The target is a plasmid stabilization protein from Pseudomonadota.

Target sequence: MLYTSLSTAAQTAYASLASARRLEDVRSVAELPGSFSKKRVKGKEYWYYQTPDLTGKQIQIFLGCASDQLTKLINLHRSGNGTKVHLRQLTRQAIAAGCPSIVPSHAKIIERLADVGFFRAGGILVGTHVYMAYQNYLGIRWQSAAQTVDLDFAHAGRNVSVAIPSGVTMDVGSEIEALKMGFVPVKSLTTYVKSDEQDLQIDFVTCRHRGGDTPVLIKALNATMQPLKFMEFSMEAPIQVTLLAQRGPITVNAPPPEKYALHKLLVYGERPQKMRVKAAKDLAQAASLIDYLTKNDVELLSDTWGELISQGPGWRSRALEGLAALKDRYPTVDTSALVE

Starting minibinder: MIEENLKYIKKMYEEFLEYSKKLKKFDKDYIIGFNLIFLLYIAQQYQKAVNDKGADKEDIENLKIQFDNKVKIIETQLKREIRKLKKEERKKK

This is the structural model for those sequences.
């Protein structure tokens, strides 16, 4: 196996943290129109959410047993009080239980962009940080730890996020400068590197559209981004993932794990033959995710593969080349759902 | 259709709850319940925007995209949890 399960304690701690962060995200943008109610059934108490449906008829949504944790979460939401202290406590508990967290220097950048609306404006976290974030999201730990010195951010050219929109605009370059971490822009403003040749690099990418490889201005972010082939596959139908940072949780938009995995095979096949040693990281990440998906969600993997290979002959040939390399390097991974 | 997808997700959620009640495992997955709250909220905002004569057509389309994405996420979660619960039920027998 290329992954192991997180403990039940870790999975529960993360679920509580993610739920608390989602409620805080809604409170900061909009108020929920329904109400929470508690009901007693045979000596046990349960939480429900009561709201009208689209026709005006009242419905109930079951939330679970009235545990201390769920009750505290609902009470903090109802009071309208700030939840920063509670979110930090839940984060520390999740980390102590074994949930992976991000290093503080990388978290500082992601948190700043999140706070000023990068993800609400349709920004998406991509690359290795998102691969590492899938561990908590899926309730697992990768067998091989991934390390990265890069932060990769994307935008599809329009707001495709599942975050509740607020009409947010921002200026990426100004926010990076405000961090005072020594970043300078390079490559036509699509990349930020530290002026003293540090390991940390920030990249901004978008879908390839009409303009080919020419950098594209994303007006909502006032950010210039490098078009890359096939990025549209990863950026369709993004999910929200909660990252664990020392200062608390960060909500980001991310590719679905199944699209991330299969996109890595596509990227592998796109690289020139000489450069595929550098693509070994992409292949390892794809193998780990496919191993998980085959065992836990094979129909989703199969459907997503069908979607990918139906895009056209160039997509299909590159994906099949990546698949062949995965079969060669990771022969124990069950790839039978990826029908050639 | 917004309404068809809500009925579909509601039916899947009721199936999930039926297994949870049978196996007495209610308290693991309140995240799904909160995701349903957010799905319904997005649907309500979409319906409000469609009925608003001054609403921006791009905003309406963006709300529809967000709704469809959330449906897919919830569907994936429910299918996964139902399979886990069915597997546990078979072990009990």
């Amino acid at each position: 196996m290329l992954y192991t399960s997180l403990s039940t304690a870790a999975q529960t701690a993360y679920a509580s943290l993610a739920s608390a962060r989602r409620l805080e995200d809604v409170r900061s943008v909009a108020e929920l129109p329904g109400s929470f109610s508690k009901k007693r059934v045979k000596g046990k108490e349960y939480w429900y959410y009561q709201t009208p449906d689209l026709t005006g008829k009242q419905i109930q949504i079951f939330l679970g047993c009235a545990s201390d944790q769920l009750t505290k979460l609902i009470n903090l939401h109802r009071s309208g009080n700030g939840t920063k202290v509670h979110l930090r406590q839940l984060t520390r508990q999740a980390i102590a239980a074994g949930c992976p967290s991000i290093v503080p220097s990388h978290a500082k950048i992601i948190e700043r962009l999140a706070d000023v609306g990068f993800f609400r404006a349709g920004g998406i976290l991509v690359g290795t940080h998102v691969y590492m974030a899938y561990q908590n999201y899926l309730g697992i730990r990768w067998q091989s730890a991934a390390q990265t010195v890069d932060l990769d951010f994307a935008h599809a050219g329009r707001n495709v996020s599942v975050a509740i929109p607020s009409g947010v605009t921002m200026d990426v370059g100004s926010e990076i400068e405000a961090l005072k971490m020594g970043f300078v822009p390079v490559k036509s403003l699509t990349t930020y590197v530290k002026s003293d040749e540090q390991d940390l690099q920030i990249d901004f990418v978008t879908c390839r559209h009409r303009g080919g490889d020419t950098p594209v201005l994303i007006k909502a972010l006032n950010a210039t981004m490098q078009p890359l082939k096939f990025m549209e596959f990863s950026m369709e139908a993004p999910i929200q993932v909660t990252l664990l940072a020392q200062r608390g949780p960060i909500t980001v938009n991310a590719p679905p794990p199944e699209k991330y995995a299969l996109h890595k095979l596509l990227v592998y096949g796109e690289r020139p033959q000489k450069m595929r040693v550098k693509a070994a990281k992409d292949l390892a990440q794809a193998a780990s995710l496919i191993d998980y998906l085959t065992k836990n969600d094979v129909e989703l993997l199969s459907d997503t593969w069908g979607e990918l290979i139906s895009q056209g002959p160039g997509w299909r040939s590159r994906a099949l080349e990546g698949l062949a390399a995965l079969k060669d390097r990771y022969p124990t991974v069950d790839t039978s759902a990826l029908v050639e | 259709m917004i309404e068809e997808n809500l009925k579909y997700i509601k039916k899947m959620y009721e199936e999930f709850l039926e297994y949870s009640k049978k196996l007495k495992k209610f308290d693991k997955d309140y995240i799904i319940g909160f995701n349903l709250i957010f799905l319904l909220y997005i649907a309500q905002q979409y319906q409000k925007a469609v009925n608003d004569k001054g609403a921006d057509k791009e905003d309406i389309e963006n709300l529809k995209i967000q709704f469809d994405n959330k449906v897919k996420i919830i569907e994936t979660q429910l299918k996964r949890e139902i399979r886990k619960l069915k597997k546990e039920e078979r072990k009990k027998k």

All structures here were modeled rather than measured, so every effect on binding is a prediction.

Round 1 made N69A in the binder's third helix, where the asparagine had hydrogen-bonded to the backbone of target V160 and rested against A237. The score was essentially unchanged, and N69 stayed. Alanine only grazed those neighbors, suggesting that the hydrogen bond added little.

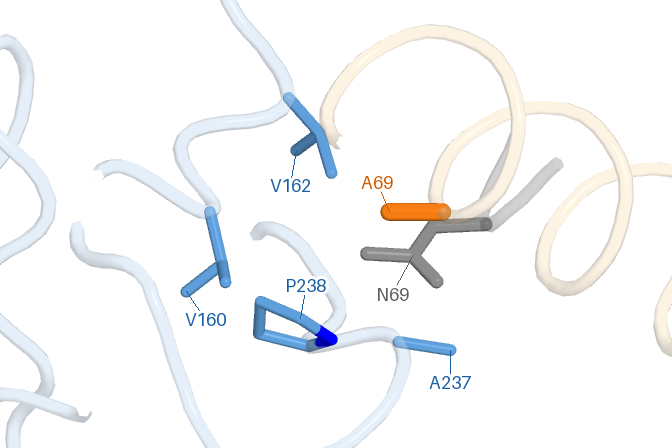
N69A near target V160, V162, A237 and P238, with the old side chain gray, the new one orange and target residues blue. Here and below, any dashes link polar atoms that lie close in one sampled model; only those that persist from model to model count as bonds in the text.

Round 2 tried L40G in the second helix, replacing a leucine that lay against target T51. This was predicted to impair binding. Glycine made no lasting contact, and binder Q47 stopped packing against target L54. Losing a hydrophobic side chain and making the helix more flexible could both have contributed.

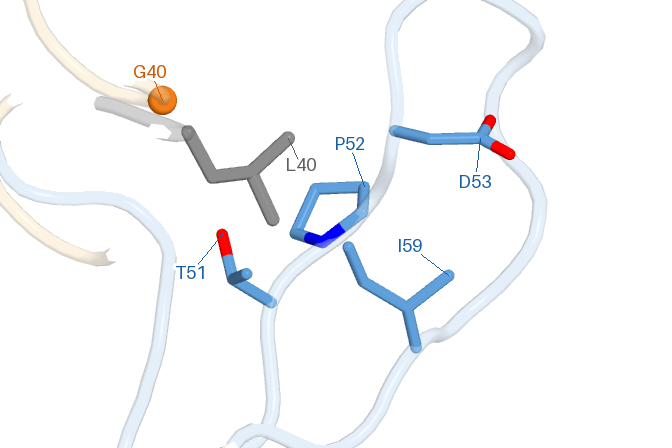
L40G with target T51, P52, D53 and I59.

Round 3 was G33I, at a second-helix glycine that skimmed the target strand at I61, F62 and L63. The mutant was inferior by the score. Isoleucine reached target L63, but binder L36, I37 and A43 lost contact with target I61, L32 and L54, respectively. The added bulk probably pushed the helix out of its close fit.

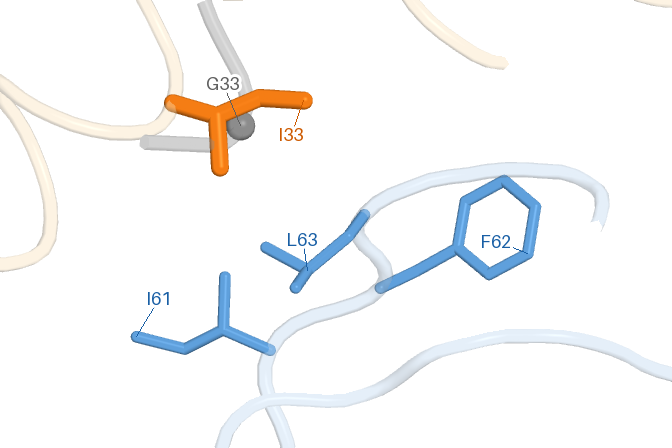
G33I beside target I61, F62 and L63.

In round 4, I2V shortened a first-helix residue that only brushed target L54. It was predicted to improve binding and became the working design. Valine touched L54 just as lightly, while distant binder R80 gained packing against target D297. The local contacts did not explain the improvement.

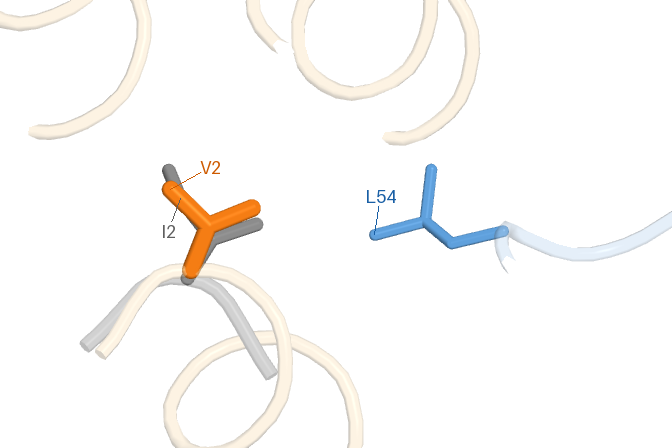
I2V near target L54.

Round 5 introduced A43S where the second helix leaned on target L54. The result was inferior by the score. Serine kept that contact, but binder Q47 lost its hydrogen bond to the L54 backbone, and binder L40 shifted from target T51 toward I59 and I61. A hydroxyl was probably a poorer partner for leucine than a plain methyl group.

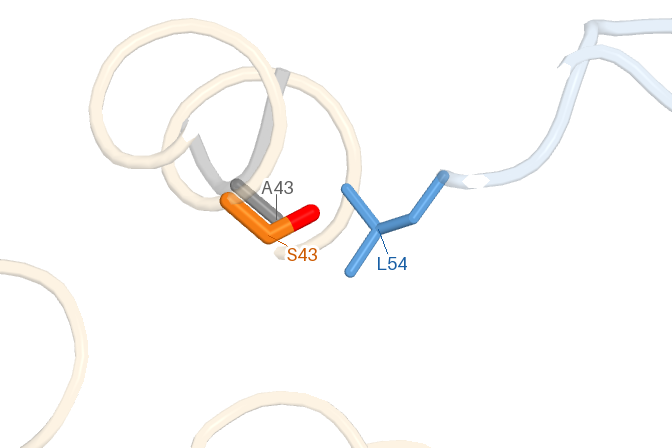
A43S next to target L54.

Round 6 tested I31L at the start of the second helix, where isoleucine made only glancing contact with target A15 and S19. Superior by the score, it became the working design. Leucine settled against target A18, S19 and R22, with a backbone hydrogen bond to S19, and binder K70 gained a hydrogen bond to target Q240. Branching farther from the backbone may have let leucine fit this target helix better.

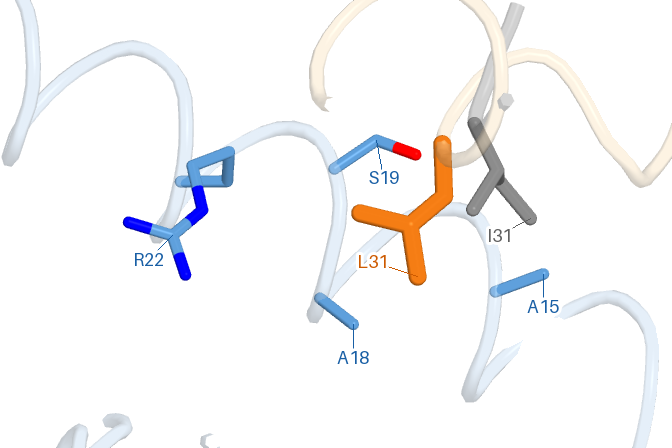
I31L with target A15, A18, S19 and R22.

Round 7 combined F26Y/Y30M/N35S/I42M. In the binder's loop, F26 had touched target F62 and C65, and Y30 had touched S19 and L70. In its second helix, N35 had hydrogen-bonded to target R22, and I42 had met I164. Predicted binding stayed about level, and the set was not kept. Y26 held the same partners, M30 extended to target L23, L63 and L73, S35 lost the hydrogen bond, and M42 moved to target V162. Gains and losses may have canceled.

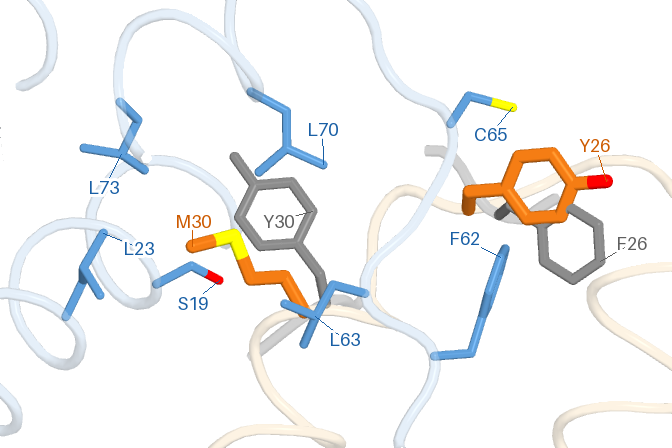
Y30M and F26Y with target S19, L23, F62, L63, C65, L70 and L73.

Round 8 brought L36I/F38Y/Y41I/I73M. Along the second helix, L36 had contacted target I61, F38 had contacted V26 and I164, and Y41 had contacted L32 and I164. In the third helix, I73 had rested on target V162 and I239. The combination was predicted to improve binding, and all four mutations entered the working design. I36 kept target I61, Y38 lay against R22 and V26, I41 made only faint contacts, and M73 spanned I239 and Q240. Binder Q45 took up contact with target I164. The repacking may have suited this largely nonpolar surface, but no single mutation could be credited from this round.

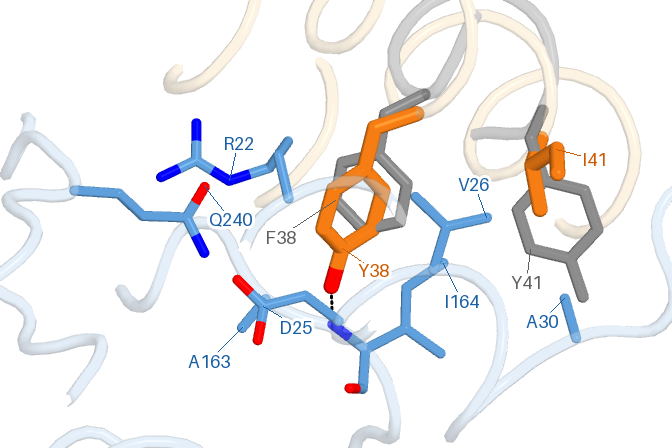
F38Y and Y41I with target R22, D25, V26, A30, A163, I164 and Q240.

Round 9 made I65L, at a third-helix residue resting on target V160. Binding was predicted to suffer. Leucine kept V160 and added R158, but binder M73 lost target Q240. The new shape may have nudged the helix, at a cost the extra contact did not repay.

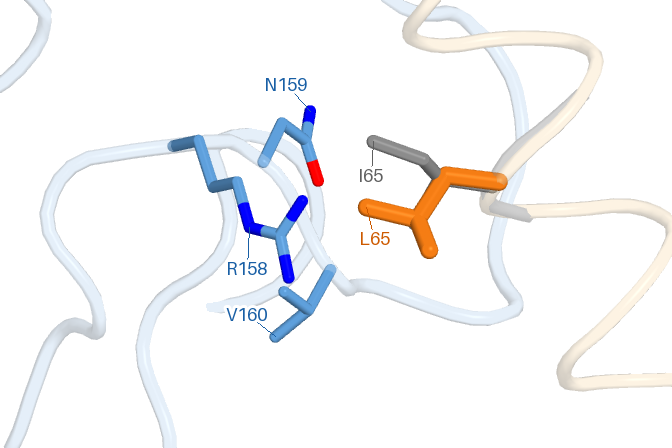
I65L beside target R158, N159 and V160.

Round 10 tried L31R, replacing the leucine that sat against target A18 and R22 and hydrogen-bonded through its backbone to S19. The mutant was far inferior by the score. Arginine lost those interactions and placed a positive charge near target R22, while binder F34 lost S19 and R22. Charge repulsion on top of lost packing was the likely cause.

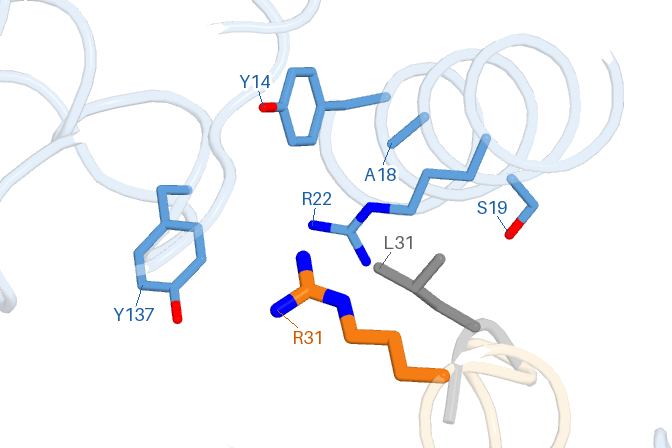
L31R with target Y14, A18, S19, R22 and Y137.

Round 11 combined Y30D/I37Q/I41K/K70L. Binder Y30 had touched target F62, I37 had touched Y49, and I41 had grazed the stretch from V26 to P33. Binder K70 had hydrogen-bonded to target Q240 while sitting near the like-charged R22. The set was predicted to impair binding severely. The binder could not be placed reliably, so there were no new contacts to interpret. Polar and charged groups facing a hydrophobic surface were a plausible cause, though the four effects could not be separated.

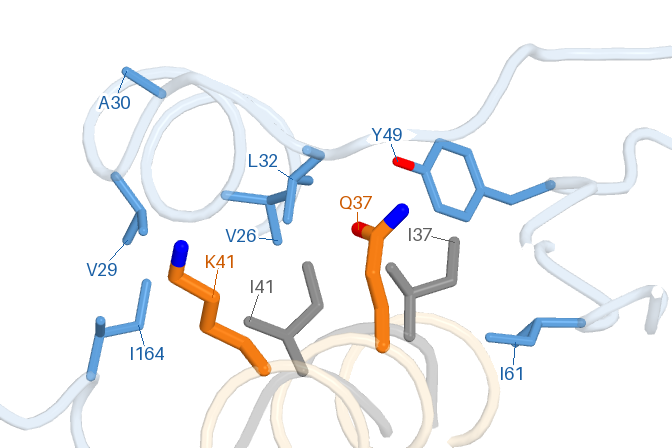
I37Q and I41K with target V26, V29, A30, L32, Y49, I61 and I164.

Round 12 tested L6F/K28F/Y38F/K84E. Binder L6 had lain against target L54, and Y38 against R22 and V26. Binder K28 had only skimmed target T8 and G64, as K84 had L138 and Y292. This variant was inferior by the score. F6 moved to target I59, F38 kept only V26, and E84 brushed N296. F28 reached target F62, which binder F26 lost. The new rings may have displaced useful contacts, but the blame could not be assigned to one mutation.

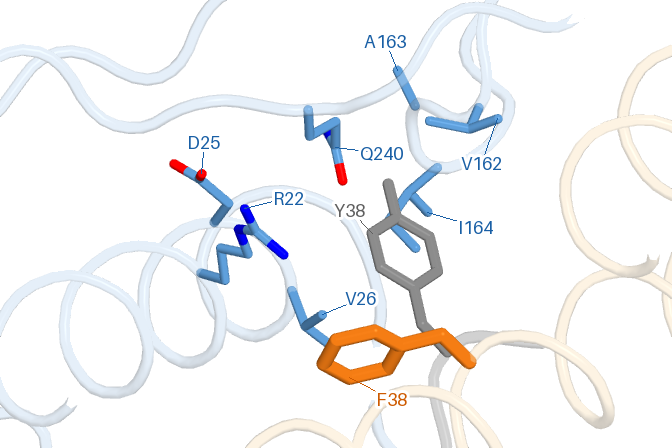
Y38F with target R22, D25, V26, V162, A163, I164 and Q240.

Round 13 was M73L, at the methionine spanning target I239 and Q240. It was predicted to impair binding greatly. Leucine held only I239, and binder Q45 lost target I164, although some contacts formed elsewhere. Methionine's longer, unbranched chain probably fitted better here, but the contacts did not fully account for so large a drop.

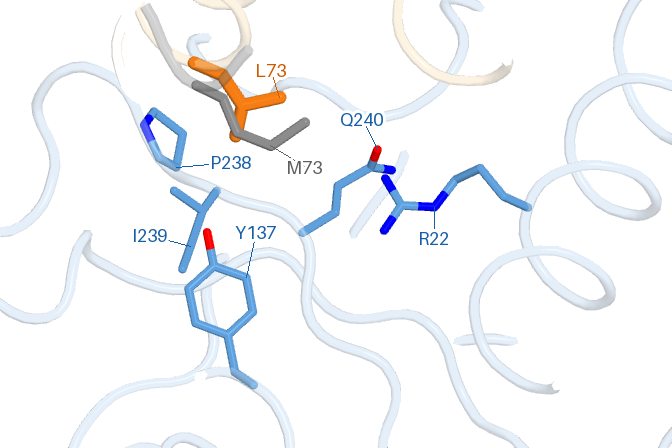
M73L with target R22, Y137, P238, I239 and Q240.

Round 14 took F26Y alone, changing the loop phenylalanine that lay against target Y46 and F62. By the score, it was inferior to the working design. Tyrosine found no stable contact, and the first helix shifted, with binder Y13 and L17 losing their interactions with target F62, and L6 losing L54. The same mutation had kept its contacts in round 7, so tolerance for the hydroxyl seemed to depend on the surrounding sequence.

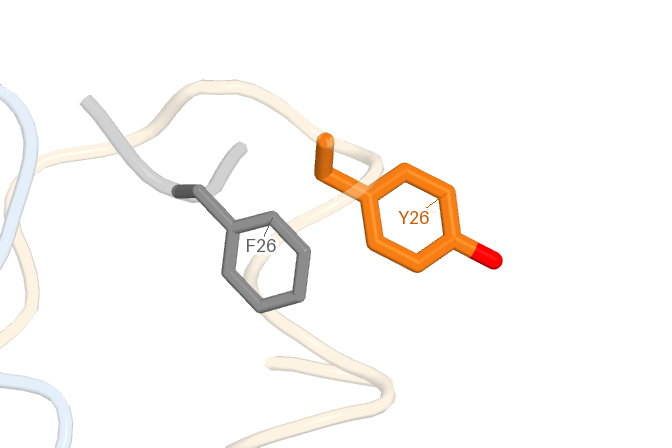
F26Y, with the old binder laid onto the new pose and no target residue close enough to be drawn.

Round 15 made D29A, at a loop aspartate only lightly touching target A15 and L63. This was predicted to impair binding. Alanine gained contact with target F62, but binder D27 lost target C65, Q45 lost I164, and Q44 lost its hydrogen bond to the P52 backbone. Aspartate may have helped shape the loop leading into the second helix.

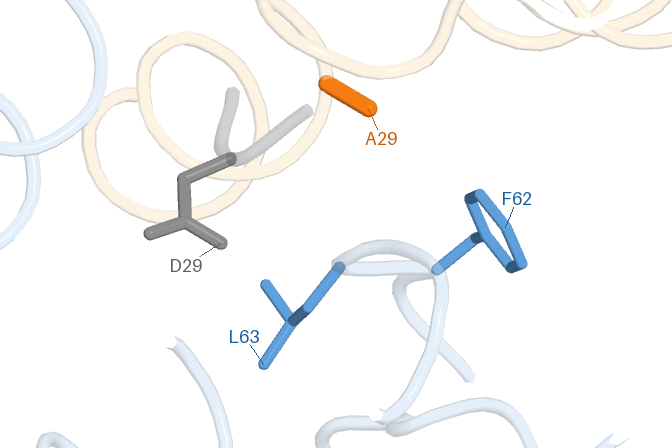
D29A near target F62 and L63, with the old binder laid onto the new pose.

Round 16 tried Y30R, replacing the loop tyrosine that rested on target F62. It proved inferior by the score. Arginine lay against target S19 and L70 instead. Since methionine had been tolerated within the round 7 set, the trouble was more likely a charge in mostly nonpolar surroundings than the loss of the ring.

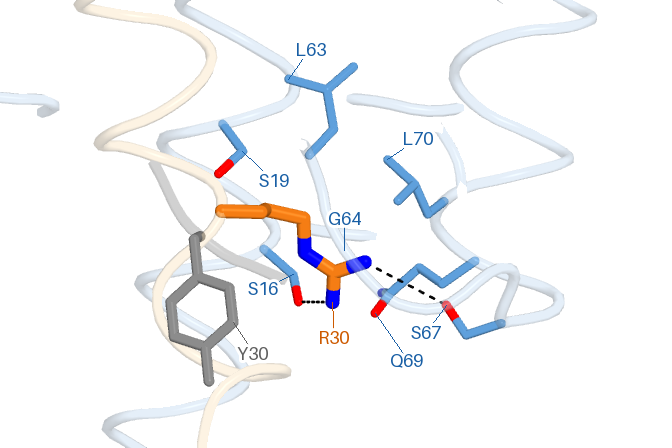
Y30R with target S16, S19, L63, G64, S67, Q69 and L70.

The best design overall came from round 8 and carried I2V/I31L/L36I/F38Y/Y41I/I73M. It was far superior to the starting binder by the score, and its interface was modeled with confidence.

Final minibinder: MVEENLKYIKKMYEEFLEYSKKLKKFDKDYLIGFNIIYLLIIAQQYQKAVNDKGADKEDIENLKIQFDNKVKMIETQLKREIRKLKKEERKKK

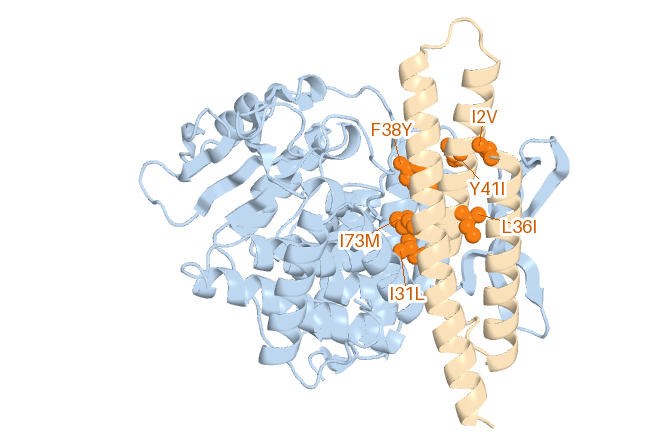
The whole final complex, with the target pale blue, the binder pale orange and the side chains that differ from the start as orange spheres.

The predictions favored a closely fitted, mostly hydrophobic second helix. Against the target helix bearing A18, S19 and R22, they favored leucine at binder position 31, alongside F34 and Y38. Facing the target strands and the L54 loop, they favored glycine at 33, leucine at 40 and alanine at 43, with binder I36 and I37 covering target I61 and Y49. In the binder's loop, the preferred residues were phenylalanine at 26, aspartate at 29 and an uncharged, bulky side chain at 30. In the third helix, isoleucine at 65 and methionine at 73 each did better than leucine, whereas position 69 accepted alanine. Binder R80 and R83 formed salt bridges with target D297 in both the starting and final models, though neither was mutated.

The predictions argued against a positive charge at binder position 31 beside target R22, bulk at 33, a hydroxyl at 43, charge at 30 and, less certainly, polar replacements at 37 and 41. They also favored preserving the fit of the whole interface, since a new local contact often came with losses elsewhere.